The starting design was a helical minibinder of 91 residues, modelled with its second helix lying across the strands and loops of a bacterial TfoX N-terminal domain-containing protein. All structures and binding outcomes here were computed; none was measured.

Target: MAIHDKTAERVRKALTKQKEVEEKKMFGGLCFMVNGKMCVCVREEELMFRIDPKDYESILEKKKARPMIHNGNLMKGFVFVSIEEVKPEKEFGYWMELALDYNKSAKASKKNTKRKVPIPKKTTKKK

Starting binder: HPLIRRTRRALEPLSRRIDRSQRELERLERTGEGVTPEELRRIQYLMDKVSSDKFFLEFFLDDGELGRIRKAYDRLEREVDELERMLERVR

At one end of the site, the binder's Asp48 and Ser52 hydrogen-bonded to the backbone of the target's Phe27–Gly28 loop. In the middle, binder residues Phe55, Phe56 and Phe59 covered a hydrophobic patch that included target Phe27, Met75 and Phe78. The binder's Asp53 and Phe60, with Arg68 and Arg75 from the third helix, met the target loop running from His70 to Met75.

Each candidate mutated the reference, meaning the best binder so far, and was compared with it.

## Candidate 1: Asp63Asn

Asp63, at the end of the binder's second helix, had no lasting contact with the target. Neutralizing it was computed to be favorable, and this became the reference. Asn63 made no steady contact either, so the contacts did not explain the gain.

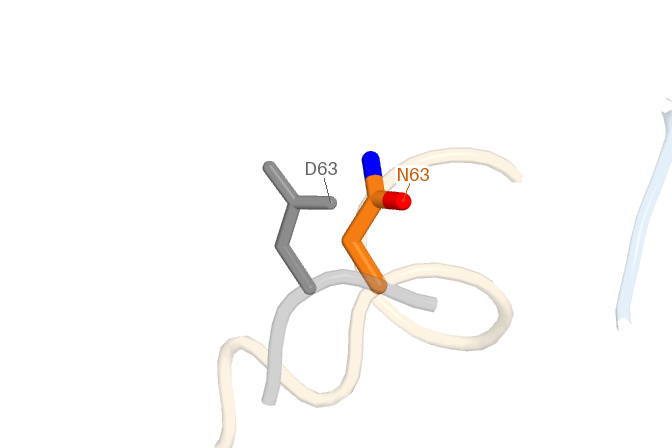
Asp63Asn, with the old side chain gray and the new one orange; target residues, blue in close-ups, are too distant to appear here. These views use one predicted model apiece and draw its polar contacts as dashes; a bond that most other predictions lack is treated as absent in the text.

## Candidate 2: Asp53Glu + Phe56Val + Asp62Ala

Asp53 had hydrogen-bonded to target His70 and Asn71, while Phe56 lay against target Phe27, Met68, His70, Met75 and Phe78. Asp62 only grazed target Ala108. The modelled interface improved, and all three mutations were carried forward.

Glu53 kept both hydrogen bonds, Val56 retained target Phe27, His70 and Met75, and Ala62 stood clear. Binder Phe60 regained its starting contact with target Asn73. A longer acid beside a smaller hydrophobic residue may have seated the helix better, though the effects were not separated here.

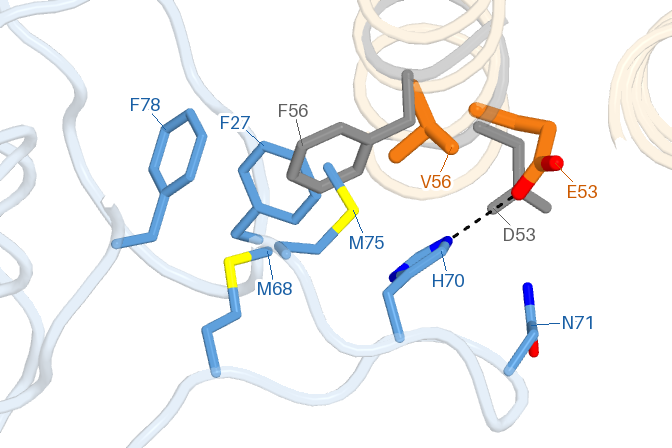
Phe56Val and Asp53Glu with target Phe27, Met68, His70, Asn71, Met75 and Phe78.

## Candidate 3: Arg23Tyr + Tyr45Gln + Asp48Leu

Arg23 sat outside the interface and Tyr45 brushed target Met1. Asp48 touched target Met1 and Met26 and hydrogen-bonded to the Phe27–Gly28 backbone. This combination was computed to be strongly unfavorable.

The binder shifted, with Leu48 resting on target Met1, Lys25 and Met26. A leucine side chain cannot form hydrogen bonds, so losing that anchor was a likely cause.

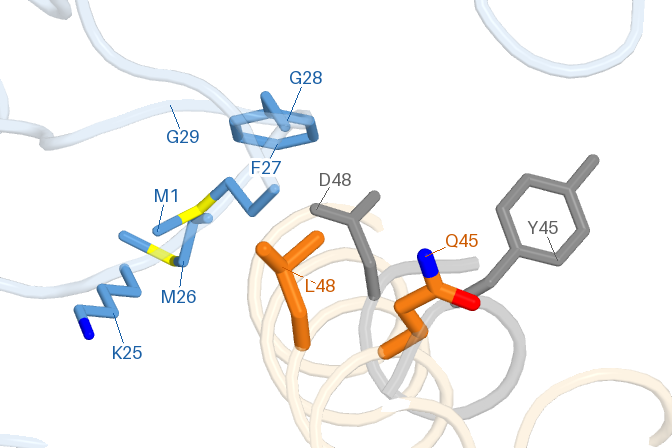
Asp48Leu and Tyr45Gln with target Met1 and Lys25 through Gly29.

## Candidate 4: Glu26Asp + Ser52Gln + Arg75Gln

Binder Glu26 had no target partner, Ser52 touched target Phe27 and hydrogen-bonded to its backbone, and Arg75 leaned on target Asn71. The modelled interface deteriorated sharply.

Gln52 preserved the serine's contacts and also reached target His70, while Gln75 scarcely met Asn71. Crowding at position 52 or weaker support from the third helix could have been responsible.

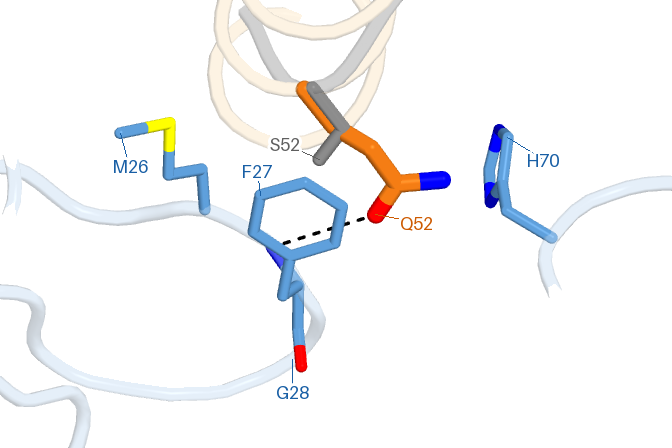
Ser52Gln beside target Met26, Phe27, Gly28 and His70.

## Candidate 5: Gln44Phe + Ser51Phe + Arg75Thr

Ser51 had rested on target Met26 and Arg75 on target Asn71; Gln44 made no steady contact. The change was computed to be unfavorable. Phe51 added target Lys24, but Phe44 found no partner and Thr75 lost Asn71. The extra packing may not have repaid that loss.

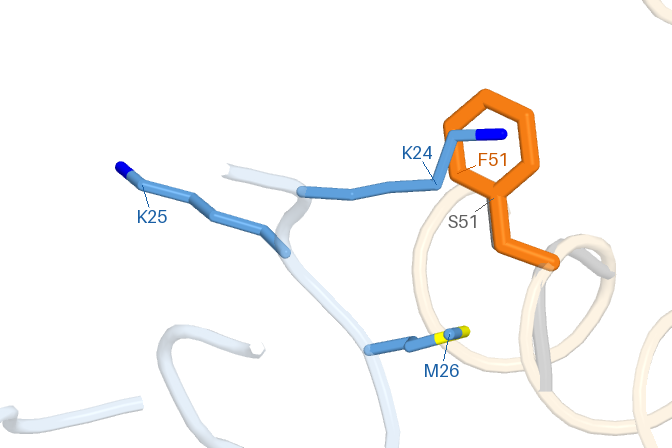
Ser51Phe beside target Lys24, Lys25 and Met26.

## Candidate 6: Arg23Ala + Arg30Gln + Phe60Met

Both first-helix arginines were clear of the target, whereas Phe60 lay against target Asn73 and Met75. A large deterioration of the modelled interface followed, and the binder could not be placed reliably. Losing the rigid aromatic ring was one possible cause.

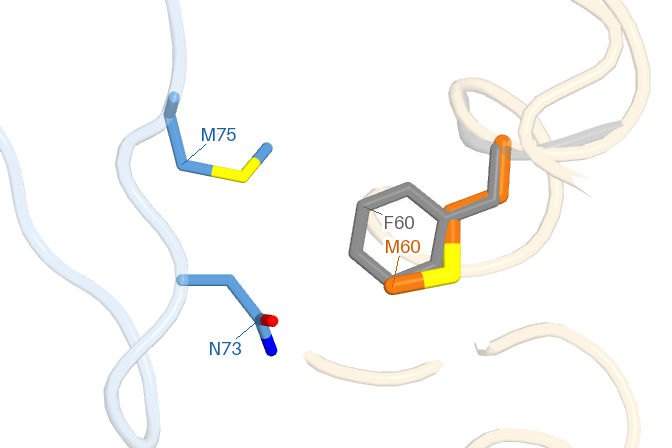
Phe60Met overlaid on the reference pose, with target Asn73 and Met75.

## Candidate 7: Ser52Tyr + Phe60Asn + Arg75Gln

All three had met the target: Ser52 at Phe27, Phe60 at Asn73 and Met75, and Arg75 at Asn71. Replacing them was computed to be highly unfavorable, leaving no dependable pose. Tyrosine may have been too bulky for the serine's place, and asparagine too small and polar for the phenylalanine's.

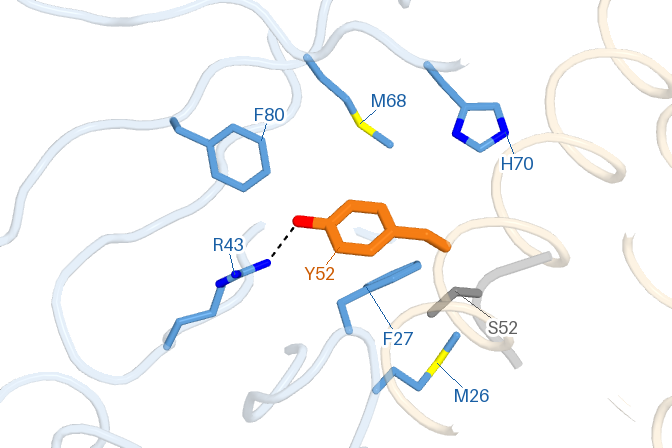
Ser52Tyr among target residues including Met26, Phe27, Met68 and His70.

## Candidate 8: Ser52Val + Glu53Gln + Arg75Ser

Ser52 had hydrogen-bonded to target Phe27 and Glu53 to target His70 and Asn71, which Arg75 also touched. The modelled interface deteriorated greatly.

Gln53 kept its hydrogen bonds, but Val52 only packed against target Phe27 and His70, and Ser75 lost contact. The binder moved, separating its Asp48 from target Met26 and its Val56 from target Phe27. The missing hydroxyl at position 52 may have helped hold the helix in register.

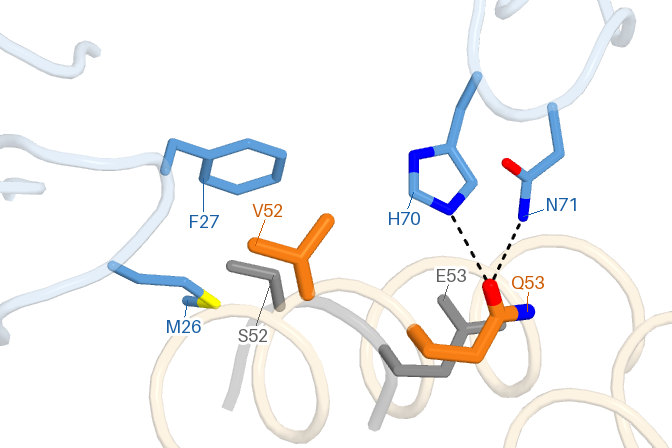
Ser52Val and Glu53Gln with target Met26, Phe27, His70 and Asn71.

## Candidate 9: Gln22Arg

Gln22, on the first helix, had no stable target contact. Arginine there was computed to be very unfavorable, and the binder's placement became uncertain. The contacts offered no explanation, a warning that distant mutations could have mattered in the combined candidates too.

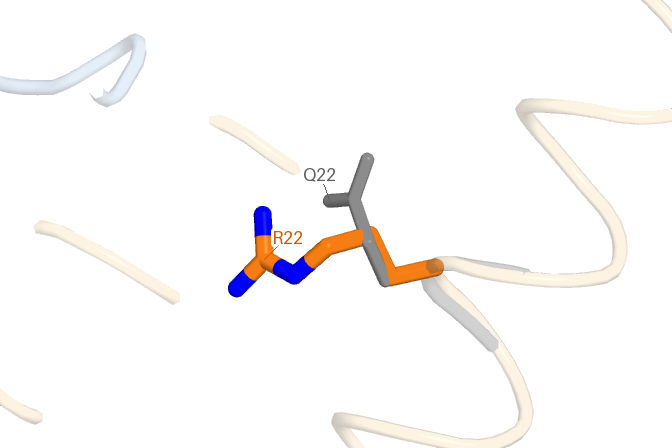
Gln22Arg overlaid on the reference pose, with no target residue near enough to draw.

## Candidate 10: Asp48Glu + Ser52Asn + Phe59Ile

Asp48 and Ser52 had held the target's Phe27–Gly28 backbone, and Phe59 covered target Met75 and Phe78. Here the modelled interface deteriorated severely.

Asn52 kept the serine's contacts. Glu48 still bonded to target Gly28 but lost Phe27 and Met1, and Ile59 lost target Phe78. The longer acid probably fitted the loop less well, and the missing ring may have added to the cost.

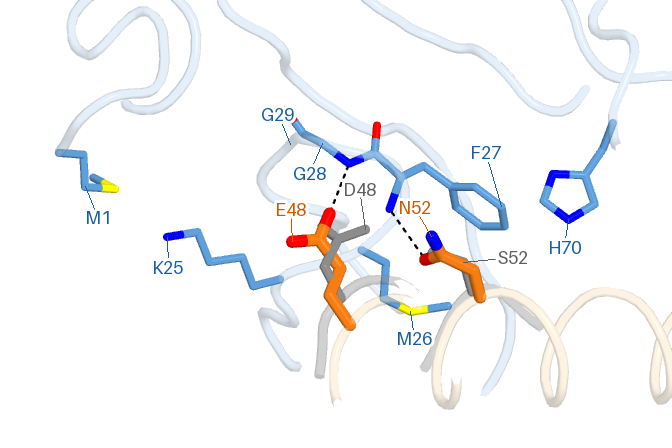
Asp48Glu and Ser52Asn with target Met1, Lys25 through Gly29, and His70.

## Candidate 11: Val56Met

Val56 sat against target Phe27, His70 and Met75. With methionine, the modelled interface was about as good as before, and the reference stayed. Met56 touched the same residues in a shifted pose, suggesting that the patch could accommodate either hydrophobic side chain.

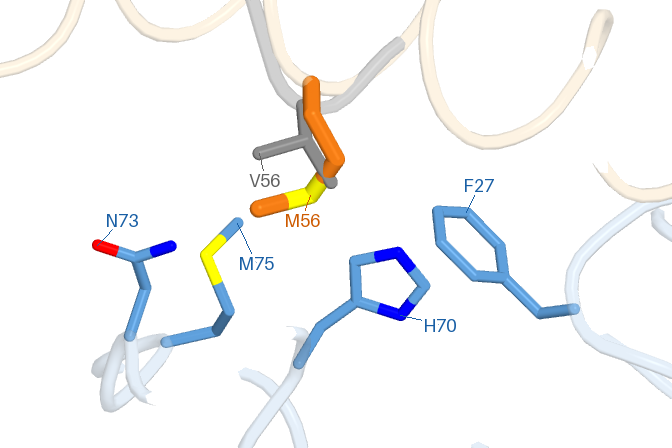
Val56Met with target Phe27, His70, Asn73 and Met75.

## Candidate 12: Glu53Asp

Glu53 had hydrogen-bonded to target His70 and Asn71. Shortening it by one carbon was computed to be strongly unfavorable, and no reliable pose emerged. Aspartate had made those bonds in the starting design, so the extra reach apparently mattered in the newer background, perhaps because binder Phe56 was gone.

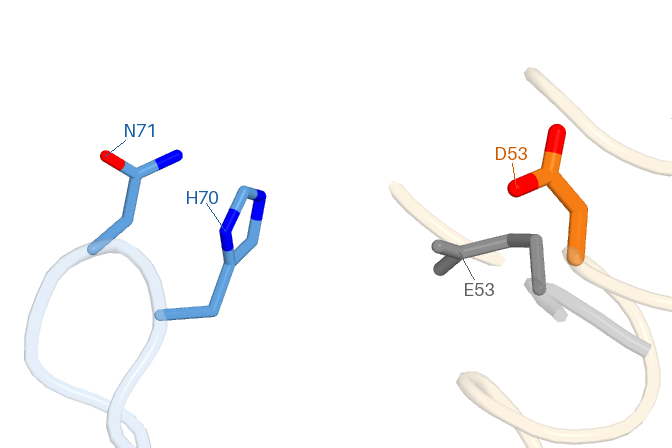
Glu53Asp beside target His70 and Asn71.

## Candidate 13: Arg30Pro + Glu53Asp + Arg75Lys

Arg30 had no target partner, Glu53 bonded to target His70 and Asn71, and Arg75 touched the latter. The modelled interface deteriorated heavily, with no trustworthy placement. Glu53Asp alone had done as much, and proline may also have disturbed the first helix.

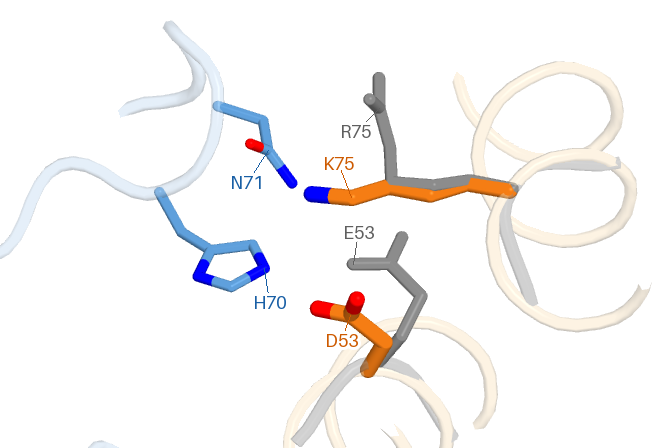
Glu53Asp and Arg75Lys overlaid on the reference pose, with target His70 and Asn71.

## Candidate 14: Asp48Arg + Phe55Arg + Val56Thr

Asp48 had bonded to the target's loop backbone, while Phe55 and Val56 covered the hydrophobic patch around target Phe27. The set was computed to be highly unfavorable, and the pose was unresolved. Plausibly, Arg48 could not replace a hydrogen-bond acceptor, and charged or polar groups suited the patch poorly.

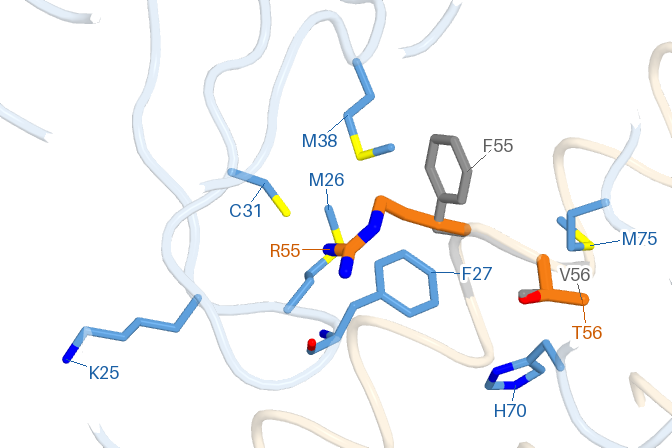
Phe55Arg and Val56Thr overlaid on the reference pose, with target residues including Phe27, Met38, His70 and Met75.

## Candidate 15: Glu26Lys + Asp48Glu + Phe60Ser

Binder Glu26 lay outside the interface, Asp48 bonded to target Phe27 and Gly28, and Phe60 met target Asn73 and Met75. The modelled interface deteriorated steeply, and its geometry was too uncertain to read. A lengthened acid and a lost ring may have loosened both ends of the site.

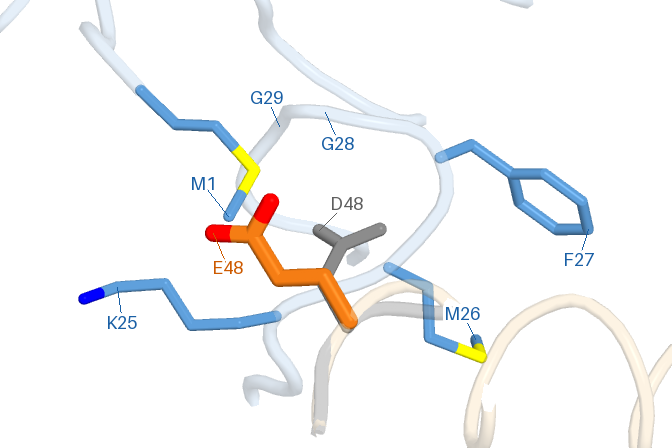
Asp48Glu overlaid on the reference pose, with target Met1 and Lys25 through Gly29.

## Candidate 16: Ser51Leu + Val56Ile + Arg75His

Ser51 had touched target Met26, Val56 the patch around target Phe27, and Arg75 target Asn71. Together the mutations were computed to be very unfavorable. Without a credible pose, contacts could not show why, and size alone at position 56 seemed an unlikely reason, since methionine had been tolerated.

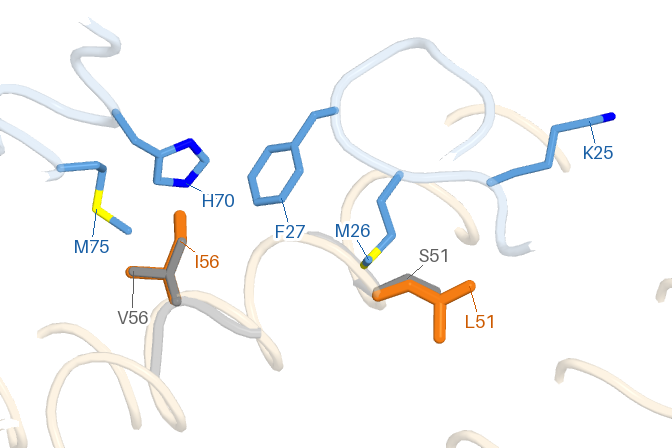
Val56Ile and Ser51Leu overlaid on the reference pose, with target Lys25, Met26, Phe27, His70 and Met75.

## Candidate 17: Arg42Gln + Val56Met + Ala62Asp

Of these second-helix residues, only Val56 had steadily engaged the target, at Phe27, His70 and Met75. The modelled interface improved, making this the new reference.

Met56 kept those partners, and neither Gln42 nor Asp62 gained any. Because Val56Met alone had been neutral, the other mutations probably contributed, perhaps by making the binder more negative opposite a lysine-rich target.

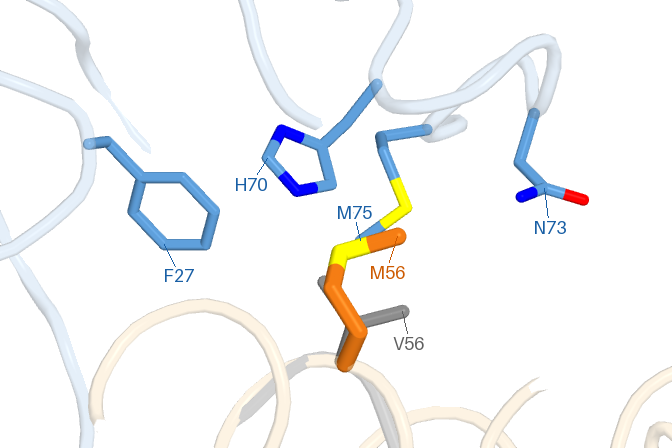
Val56Met among target Phe27, His70, Asn73 and Met75.

## Candidate 18: Tyr45Phe + Asp48Glu + Glu53Trp

Tyr45 had grazed target Met1, Asp48 bonded to target Phe27 and Gly28, and Glu53 to target His70 and Asn71. This candidate was computed to be unfavorable.

Phe45 made no steady contact, Glu48 lost the Phe27 bond, and Trp53 merely rested on Asn71. Binder Met56 gained target Asn73, while binder Arg75 left Asn71. The lost hydrogen bonds were the likeliest cost.

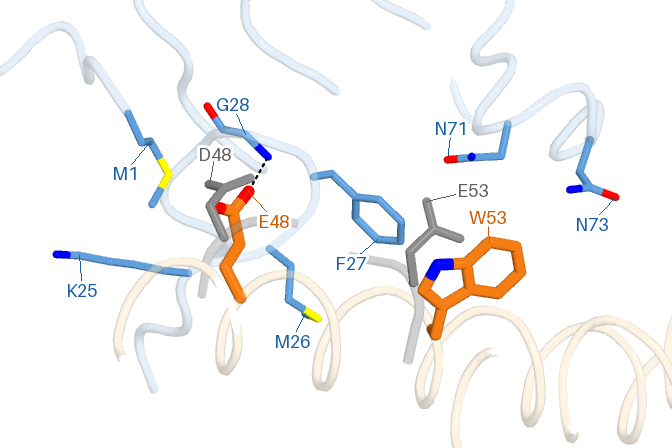
Asp48Glu and Glu53Trp with target residues including Met26, Phe27, Gly28 and Asn71.

## Candidate 19: His1Asn + Ser51Glu + Arg70Lys

The binder's His1 and Arg70 had no target partners, and Ser51 touched target Met26. The result was computed to be roughly neutral, so the reference stood. In a shifted pose, Glu51 kept Met26 and formed a salt bridge with target Lys24. Such pairs compete with water, which may explain the lack of a net gain.

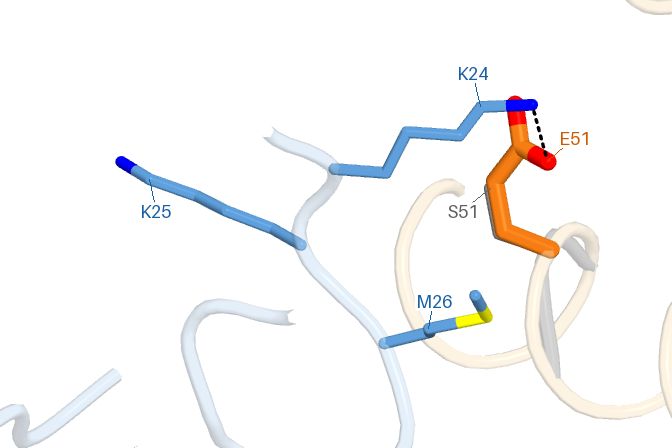
Ser51Glu with target Lys24, Lys25 and Met26, the old binder overlaid on the new pose.

## The resulting design

Candidate 17 was the best overall, with a confidently modelled interface that was greatly improved over the start. Its net mutations were Arg42Gln + Asp53Glu + Phe56Met + Asp63Asn, position 62 having returned to aspartate.

Final binder: HPLIRRTRRALEPLSRRIDRSQRELERLERTGEGVTPEELRQIQYLMDKVSSEKFMLEFFLDNGELGRIRKAYDRLEREVDELERMLERVR

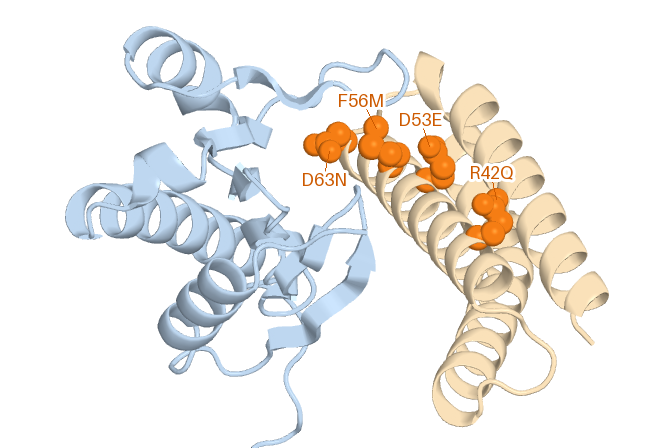
The final complex, with the target pale blue, the binder pale orange and side chains that differ from the start as orange spheres.

## What this target wanted

The predictions favored a helix with a hydrophobic center between polar anchors. Binder Phe55, Met56 and Phe59 covered target Phe27, Met38, Met75 and Phe78, with valine also serving at position 56. On one side, the short Asp48 and Ser52 bonded to the target's Phe27–Gly28 backbone. On the other, the longer Glu53 reached target His70 and Asn71, supported by Phe60 on target Asn73 and Arg75 on target Asn71. Serine sufficed at binder position 51.

The clearest things to avoid, each tested alone, were Glu53Asp and the distant Gln22Arg. On the weaker evidence of combined mutations, the predictions also favored keeping binder positions 48 and 52 short and polar, retaining the rings at 55, 59 and 60 and the arginine at 75, and keeping charge out of the hydrophobic center.